Tuning a minibinder against a bacterial WG repeat-containing protein

The starting design is an 88-residue minibinder that lays three strands and a long loop against its target, a bacterial WG repeat-containing protein. Every statement about binding here comes from a prediction, and structures and outcomes alike are computed rather than measured.

Target sequence: MNWKEIKVSEDNSQFIHNNKPVFKRFTEVLKFHEPGIAAVSDTSGWYHINVTGEAIYLQRYRRTFGFYQKRAAVIEEDKWFHIDVDGKPLYEDKYAFAGNFQYGRCVVRDINGSYFYIDAAGKRISEKNYRYAGDYKDNYACVMLTDGSYKHIDKSGNFIYDPSFNDLGVYHKGFAIAKDENGWFHIDIKGNGVYLERYAFVEPFYNGCALVQKFDGSKIIIDEQGKCIHCL

Starting design: MTKRKILVSVLVKAIDVFNGDSFELGSGRIEIEIETDDEELVEKIKEYLLKNKKKVAKKILEDDEYDPFEYPIDGELEISQRVTIIIL

The predicted pose of the binder on its target:
Amino acid sequence: MNWKEIKVSEDNSQFIHNNKPVFKRFTEVLKFHEPGIAAVSDTSGWYHINVTGEAIYLQRYRRTFGFYQKRAAVIEEDKWFHIDVDGKPLYEDKYAFAGNFQYGRCVVRDINGSYFYIDAAGKRISEKNYRYAGDYKDNYACVMLTDGSYKHIDKSGNFIYDPSFNDLGVYHKGFAIAKDENGWFHIDIKGNGVYLERYAFVEPFYNGCALVQKFDGSKIIIDEQGKCIHCL
Amino acid sequence: MTKRKILVSVLVKAIDVFNGDSFELGSGRIEIEIETDDEELVEKIKEYLLKNKKKVAKKILEDDEYDPFEYPIDGELEISQRVTIIIL
């Protein structure tokens, strides 16, 4: 069975293949992910199943999540960590929060409340701690520094530009939304504004254009140079 | 007949309700193109989308590599979603 063809029912209790239920009914399920593993729950707790609907391991957790890059976050009691595709702990450390692996990196929060990143082997990527940190997307991650300002970091944990922002989004194909003291706008991978205008809010660029809202409440569509293409 | 475009944009954030810190979980946009001169039809479509924001957001953000609705969320955060609809 091709796991890409297996869908989740609307009530999140069953898997659907070719418009027919497959496997038993669960309490809750998440989608299948590569390499054909899904997180599920029943009266025994949370665990993972393969594409034949069979449990991959005997352990049960308070919560399991989907596999990303062959690792999945799990919660045992109040401790978060990652397991591999065989259900074995990836490392011995336990965290207060653990995210998903993206680009060989994963965000975790320690018991002291500090966010940082670990690599695919579970080792710390850098000595930097963050007030908040997001998953990597498009080779970069958005982090909040201890002073409350935002910056992007690369896969090595290095800042990729000097300015910091009052708010910041993730990169989408070379652009991110950012906020300074004057409002929202778009930045490139060098952290440079792609236009001088500021807006009450902006959405990321998709297919070469973005919705933005002016401070008077009106909305327009701009291109990647900031030129209005639908001036509503 | 006039070609009408309905733009539907979604932004999903995790928000710390105690201090207001926010973090983008996902965003997306689709265009719905309709050939019609019937303004009532266009408004009915908008009303349907507004009444079904969560389902619409899930549909727009559906991606095998990135699904913010199934991601681990730090337990001290709440999920906020913003759905914007523009009729061109």
């Amino acid at each position: 069975m091709n796991w890409k063809e297996i869908k989740v029912s609307e009530d999140n209790s069953q898997f659907i293949h070719n418009n027919k239920p497959v496997f038993k009914r669960f309490t809750e399920v998440l989608k299948f992910h590569e390499p054909g593993i899904a997180a599920v729950s029943d009266t025994s707790g949370w665990y993972h199943i393969n594409v034949t609907g069979e449990a991959i391991y005997l352990q049960r957790y308070r919560r399991t999540f989907g596999f990303y890059q062959k690792r999945a976050a799990v919660i045992e009691e109040d401790k978060w960590f990652h397991i591999d595709v065989d259900g074995k702990p990836l490392y011995e450390d336990k965290y207060a929060f653990a995210g998903n692996f993206q680009y060989g990196r994963c965000v975790v929060r320690d018991i002291n409340g500090s966010y940082f990143y670990i690599d695919a082997a579970g080792k710390r990527i850098s000595e930097k701690n963050y007030r908040y940190a997001g998953d990597y997307k498009d080779n970069y991650a958005c982090v909040m520094l201890t002073d409350g300002s935002y910056k992007h970091i690369d896969k090595s944990g290095n800042f990729i530009y000097d300015p910091s922002f009052n708010d910041l989004g993730v990169y989408h194909k070379g652009f991110a939304i950012a906020k300074d003291e004057n409002g929202w706008f778009h930045i490139d991978i060098k952290g440079n504004g792609v236009y001088l205008e500021r807006y009450a809010f902006v959405e990321p660029f998709y297919n070469g254009c973005a919705l933005v809202q002016k401070f008077d409440g009106s909305k327009i569509i701009i291109d990647e140079q900031g030129k209005c293409i639908h001036c509503l | 007949m006039t070609k009408r475009k309905i733009l539907v944009s979604v932004l999903v954030k995790a928000i710390d309700v105690f201090n207001g810190d926010s973090f983008e979980l996902g965003s997306g946009r689709i265009e719905i193109e309709i050939e019609t001169d019937d303004e009532e039809l266009v408004e009915k479509i908008k009303e349907y989308l507004l009444k079904n924001k969560k389902k619409v957001a899930k549909k727009i953000l559906e991606d095998d590599e990135y699904d913010p609705f199934e991601y681990p969320i730090d337990g001290e955060l709440e999920i906020s979603q913003r759905v914007t609809i523009i009729i061109l």

The binder's second strand runs from target Arg131 and Tyr132 to Tyr206, its first reaches Glu203, and its third covers Phe201 and Leu211. The loop meets target Lys31 and an aromatic cluster of Phe65, Trp80 and Phe97.

Q: Round 1 puts aspartate in place of Tyr66, a binder loop residue that only grazes target Lys137. What happens?

A: Predicted binding is stronger, and the edit is kept. Asp66 hydrogen-bonds to target Tyr68, and binder Asp64 gains a salt bridge with target Lys7. A short polar group may suit this spot better than an underused ring.

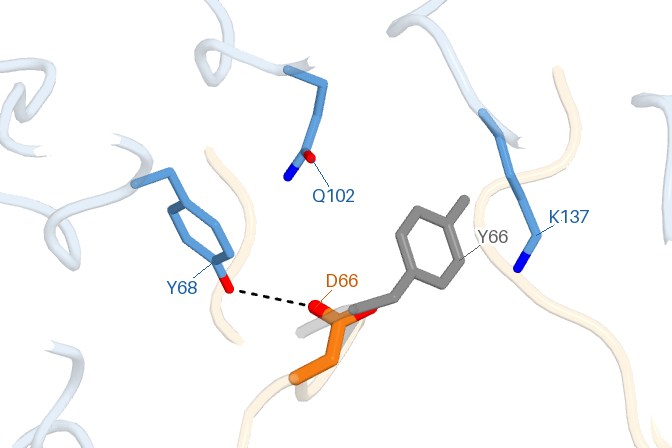
Aspartate (orange) in place of Tyr66 (gray), with target Tyr68, Gln102 and Lys137 in blue. Throughout, dashed lines are the polar contacts of just the one model drawn; only those that persist from model to model count as bonds in the text.

Q: Loop residue Glu70 rests against target Leu30 and Lys31 and hydrogen-bonds to the latter's backbone. How does tryptophan in its place fare?

A: The calculation strongly disfavors it and finds no reliable binding arrangement. The bulky ring probably cannot reproduce glutamate's polar fit beside the lysine.

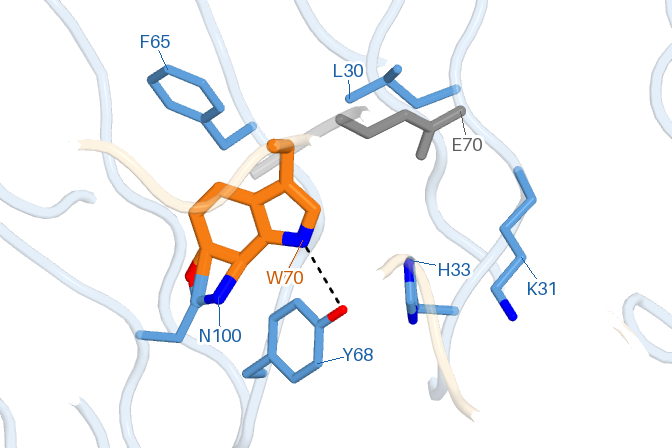
Tryptophan in place of Glu70, with target Leu30, Lys31 and His33.

Q: Arg29, on the second strand, touches target Cys209 and hydrogen-bonds to its backbone and that of Tyr206. What does glutamate in its place do?

A: Predicted affinity decreases sharply, and the binder's placement becomes uncertain. Backbone carbonyls need a hydrogen-bond donor, a role glutamate presumably cannot fill.

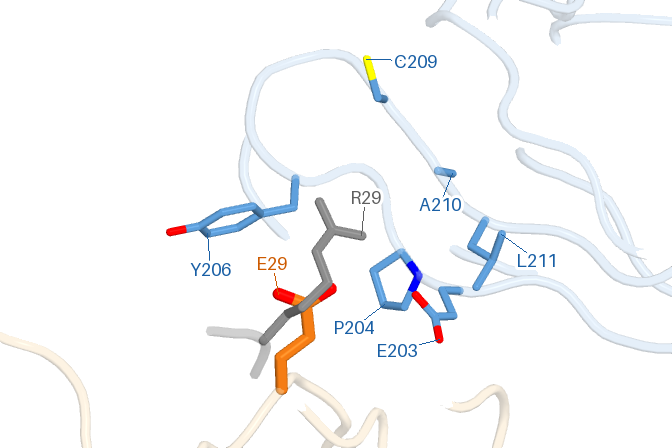
Glutamate in place of Arg29, with target Glu203, Tyr206 and Cys209.

Q: Round 4 combines tyrosine in place of second-strand Phe23, which lies against target Tyr132, with valine in place of loop Asp64, which pairs with target Lys7. What follows?

A: The modelled interaction gets much weaker, with no trustworthy structure to inspect. Valine cannot keep the salt bridge and the added hydroxyl may fit poorly, but the two effects cannot be separated.

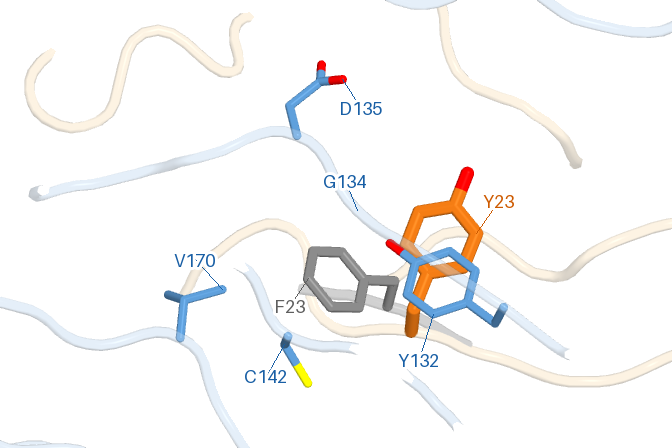
Tyrosine in place of Phe23, with target Tyr132, Asp135 and Val170.

Q: On the third strand, Arg82 leans on target Phe201. What about methionine in its place?

A: This is expected to reduce affinity greatly, and no dependable docking emerges. Methionine could also cover a ring, so arginine's charge or hydrogen bonding probably matters, perhaps because target Glu203 is nearby.

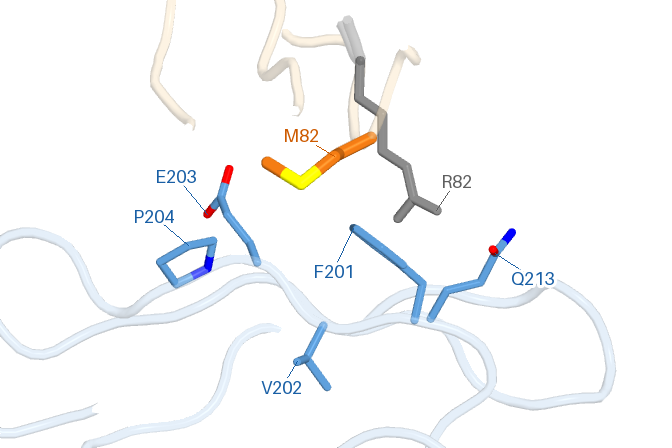
Methionine in place of Arg82, with target Phe201, Val202 and Glu203.

Q: Second-strand Asp21 forms a salt bridge with target Arg131 and touches Met144. How does proline in its place compare?

A: Predicted binding is about the same, so Asp21 stays. Proline contacts target Tyr132 and Met144, while binder Ser22 gains a hydrogen bond to target Asp167. These gains may offset the lost salt bridge.

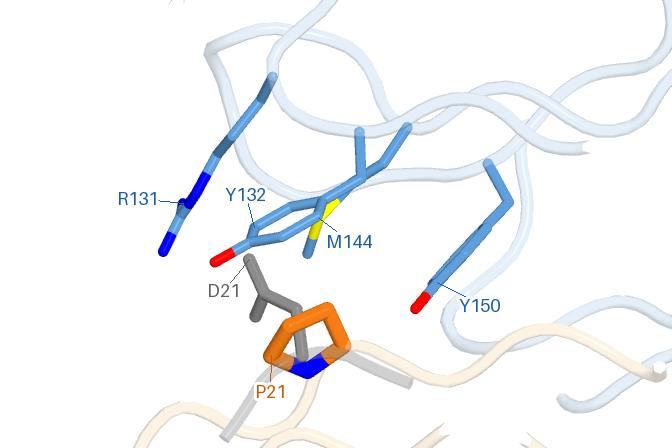
Proline in place of Asp21, with target Arg131, Tyr132 and Met144.

Q: Round 7 tries isoleucine in place of loop Pro72, which nestles against the target's aromatic cluster, and glutamate in place of third-strand Thr84, which skims target Leu211 and Lys219. What is the result?

A: The pair is heavily disfavored by the calculation, which cannot place the binder with confidence. A branched residue may distort the loop, or a charge may sit badly beside leucine; neither edit is isolated.

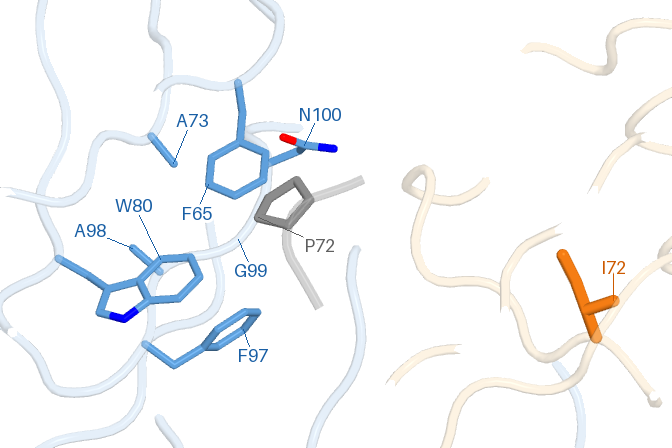
Isoleucine in place of Pro72, laid onto the earlier design's pose, with target Phe65, Trp80 and Phe97.

Q: Besides those rings, Pro72 touches target Gly99 and Asn100. What does methionine in its place do alone?

A: Predicted binding is far weaker. Methionine keeps these partners and adds target Ala73, though binder Asp64 loses its salt bridge. Proline's compact, rigid shape may matter more than extra contact.

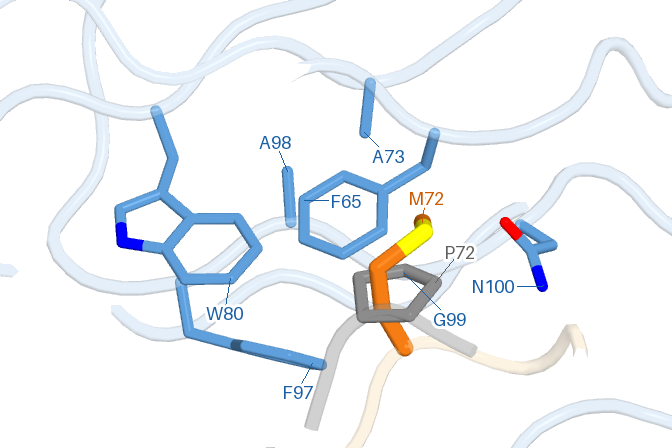
Methionine in place of Pro72, with target Phe65, Ala73, Trp80 and Phe97.

Q: Loop residue Asp67 only brushes target Lys31 and Tyr68. What comes of glutamine in its place?

A: Predicted affinity decreases. Glutamine hardly reaches Lys31, and binder Asp64 loses its salt bridge, although the second strand gains hydrogen bonds to target Tyr206. A negative charge near Lys31 may help even without close contact.

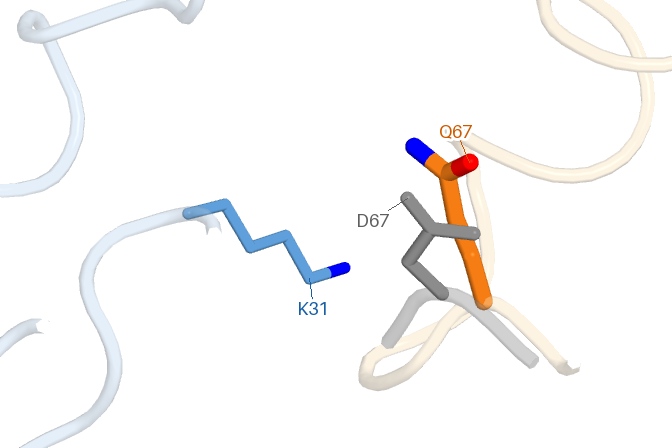
Glutamine in place of Asp67, with target Lys31.

Q: Round 10 sets histidine in place of Pro72, against the target's aromatic cluster. How does it do?

A: The modelled interaction gets weaker. Histidine hydrogen-bonds to target Asn100 and the backbone of Ala98, while the salt bridge from binder Asp64 again disappears. The new bonds apparently cannot make up for proline's hold on the loop's shape.

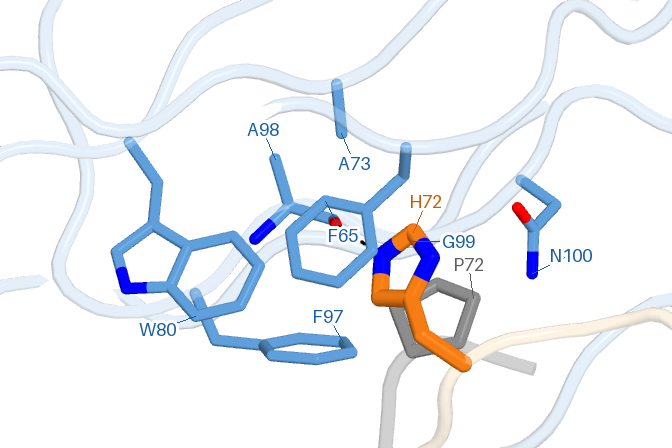
Histidine in place of Pro72, with target Trp80, Phe97, Ala98 and Asn100.

Q: The best design so far still carries only the Asp66 edit. What about lysine in place of Tyr71, a loop residue in faint contact with target Phe65, Tyr68 and Asn100?

A: Predicted affinity increases, and Lys71 is carried forward. It forms a salt bridge with target Asp135, plausibly worth more than a loosely placed ring. Binder Asp64 also switches partners, from target Lys7 to Lys137.

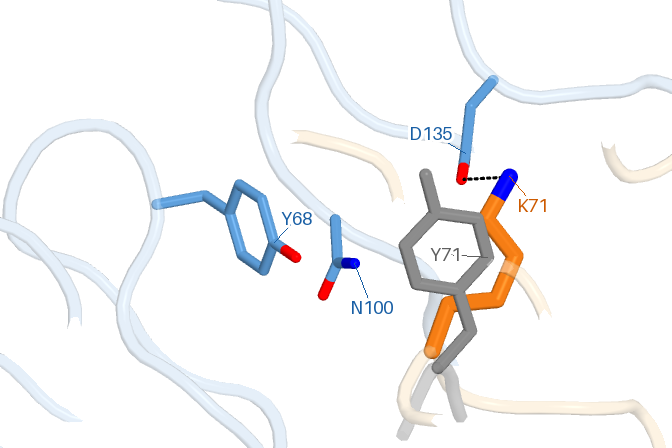
Lysine in place of Tyr71, with target Tyr68, Asn100 and Asp135.

Q: Second-strand Glu24 lies against target Gly169 and Val170, hydrogen-bonding to the Val170 backbone and to His172. What does glutamine in its place bring?

A: The calculation favors it, and it joins the best design so far. Gln24 retains only the Gly169 contact, so local contacts do not explain the gain. Changes elsewhere may contribute: binder Leu7 meets target Leu211, and binder Glu70 forms a salt bridge with target Lys31.

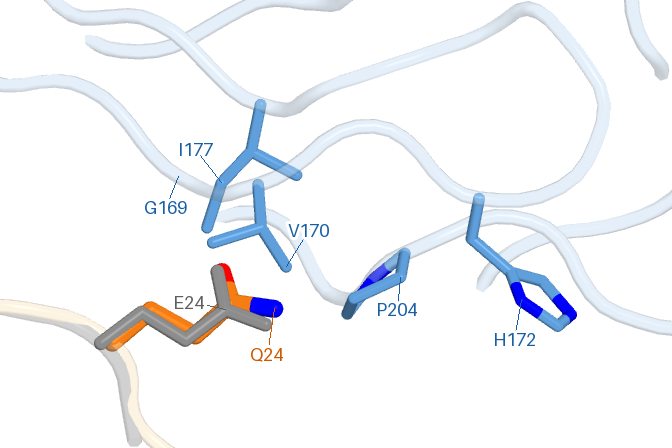
Glutamine in place of Glu24, with target Gly169, Val170 and His172.

Q: Round 13 makes two loop edits: aspartate in place of Asn19, which scarcely reaches target Arg131, and phenylalanine in place of Glu65, whose backbone hydrogen-bonds to target Tyr68. How do they fare?

A: Together they are expected to reduce affinity. Asp19 pairs with Arg131 and Phe65 lies against target Lys137 and His172, but first-strand contacts with target Leu211 and Glu203 loosen. Those losses may outweigh the gains, and either edit could be responsible.

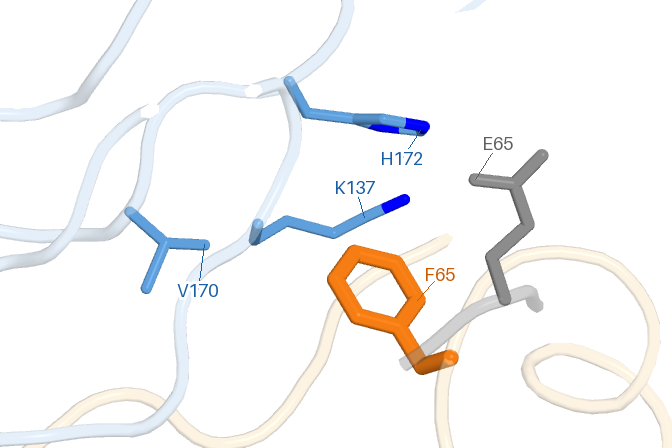
Phenylalanine in place of Glu65, with the old binder laid onto the new pose beside target Lys137, Val170 and His172.

Q: First-strand Ser9 hydrogen-bonds to target Glu203. Loop Asp74 touches target Phe97, pairs with Arg109 and hydrogen-bonds to Tyr115. What happens with aspartate in place of Ser9 and proline in place of Asp74?

A: The modelled interaction gets stronger, and both edits stay. Asp9 contacts target Tyr206 and Leu211, despite sitting near the like charge of Glu203, and Pro74 keeps the Phe97 contact. Binder Glu76 takes over the Arg109 salt bridge, while binder Arg82 bonds to target Glu203 and the Val202 backbone. These new pairings or a stiffer loop may explain the gain, but neither edit earns the credit alone.

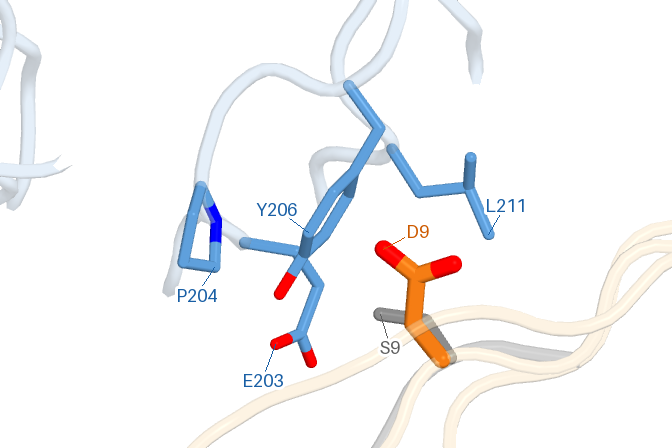
Aspartate in place of Ser9, with target Glu203, Tyr206 and Leu211.

Q: Arg29 still hydrogen-bonds to the target backbone at Tyr206 and Cys209. What does threonine in its place do?

A: Predicted binding is much weaker. Threonine bonds to target Glu203 instead, and the first strand loses contacts with target Leu211 and Ile177. Like glutamate, it probably lacks the long reach and donor groups this site calls for.

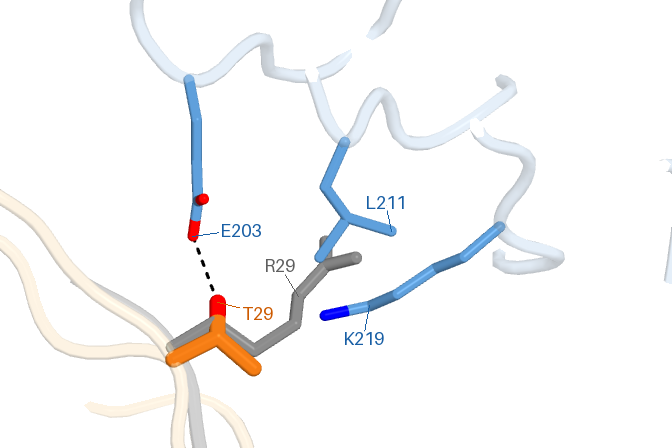
Threonine in place of Arg29, with the old binder laid onto the new pose beside target Glu203, Leu211 and Lys219.

Q: Round 16 puts methionine in place of Asn19, the loop residue at the fringe of target Arg131. What is the effect?

A: Predicted affinity decreases steeply. Methionine is just as marginal to Arg131, yet the first strand loses contacts with target Leu211 and Ile177. The local contacts do not explain so large a drop.

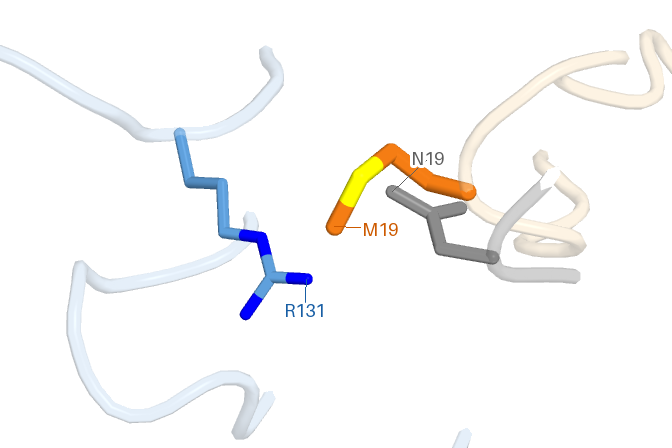
Methionine in place of Asn19, with target Arg131.

The overall best design comes from round 14 and carries Asp9, Gln24, Asp66, Lys71 and Pro74. Its predicted binding is far stronger than the starting design's, and its interface is modelled with confidence.

Final design: MTKRKILVDVLVKAIDVFNGDSFQLGSGRIEIEIETDDEELVEKIKEYLLKNKKKVAKKILEDDEDDPFEKPIPGELEISQRVTIIIL

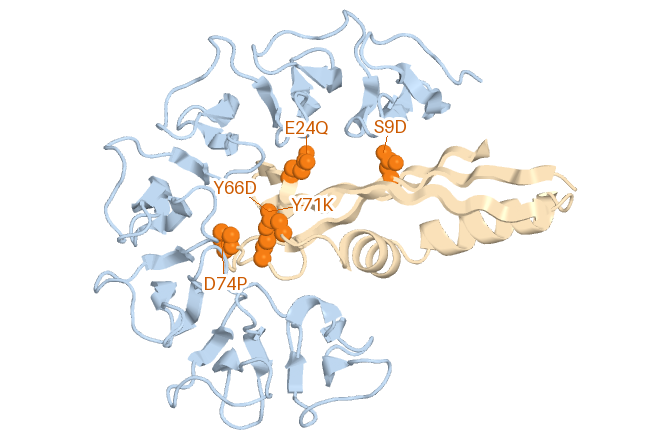
The final complex, with the target pale blue, the binder pale orange and side chains that differ from the start as orange spheres.

The predictions favor a binder with compact Pro72 against the target's aromatic cluster, Arg29 donating hydrogen bonds to the target backbone at Tyr206 and Cys209, and Arg82 beside target Phe201 and Glu203. They also favor acidic Asp67 and Glu70 near target Lys31. In the model, binder Phe23 covers target Tyr132, and binder Leu7, Thr84 and Ile86 gather around target Leu211, though none of these is tested alone.

The calculation prefers aspartate at binder position 66 and lysine at 71 to loosely engaged tyrosines, glutamine to glutamate at 24, and Asp9 with Pro74 as a pair. It disfavors larger residues at 72, tryptophan at 70, methionine at 19 and every tested replacement of Arg29 or Arg82, even where the substitute makes new contacts.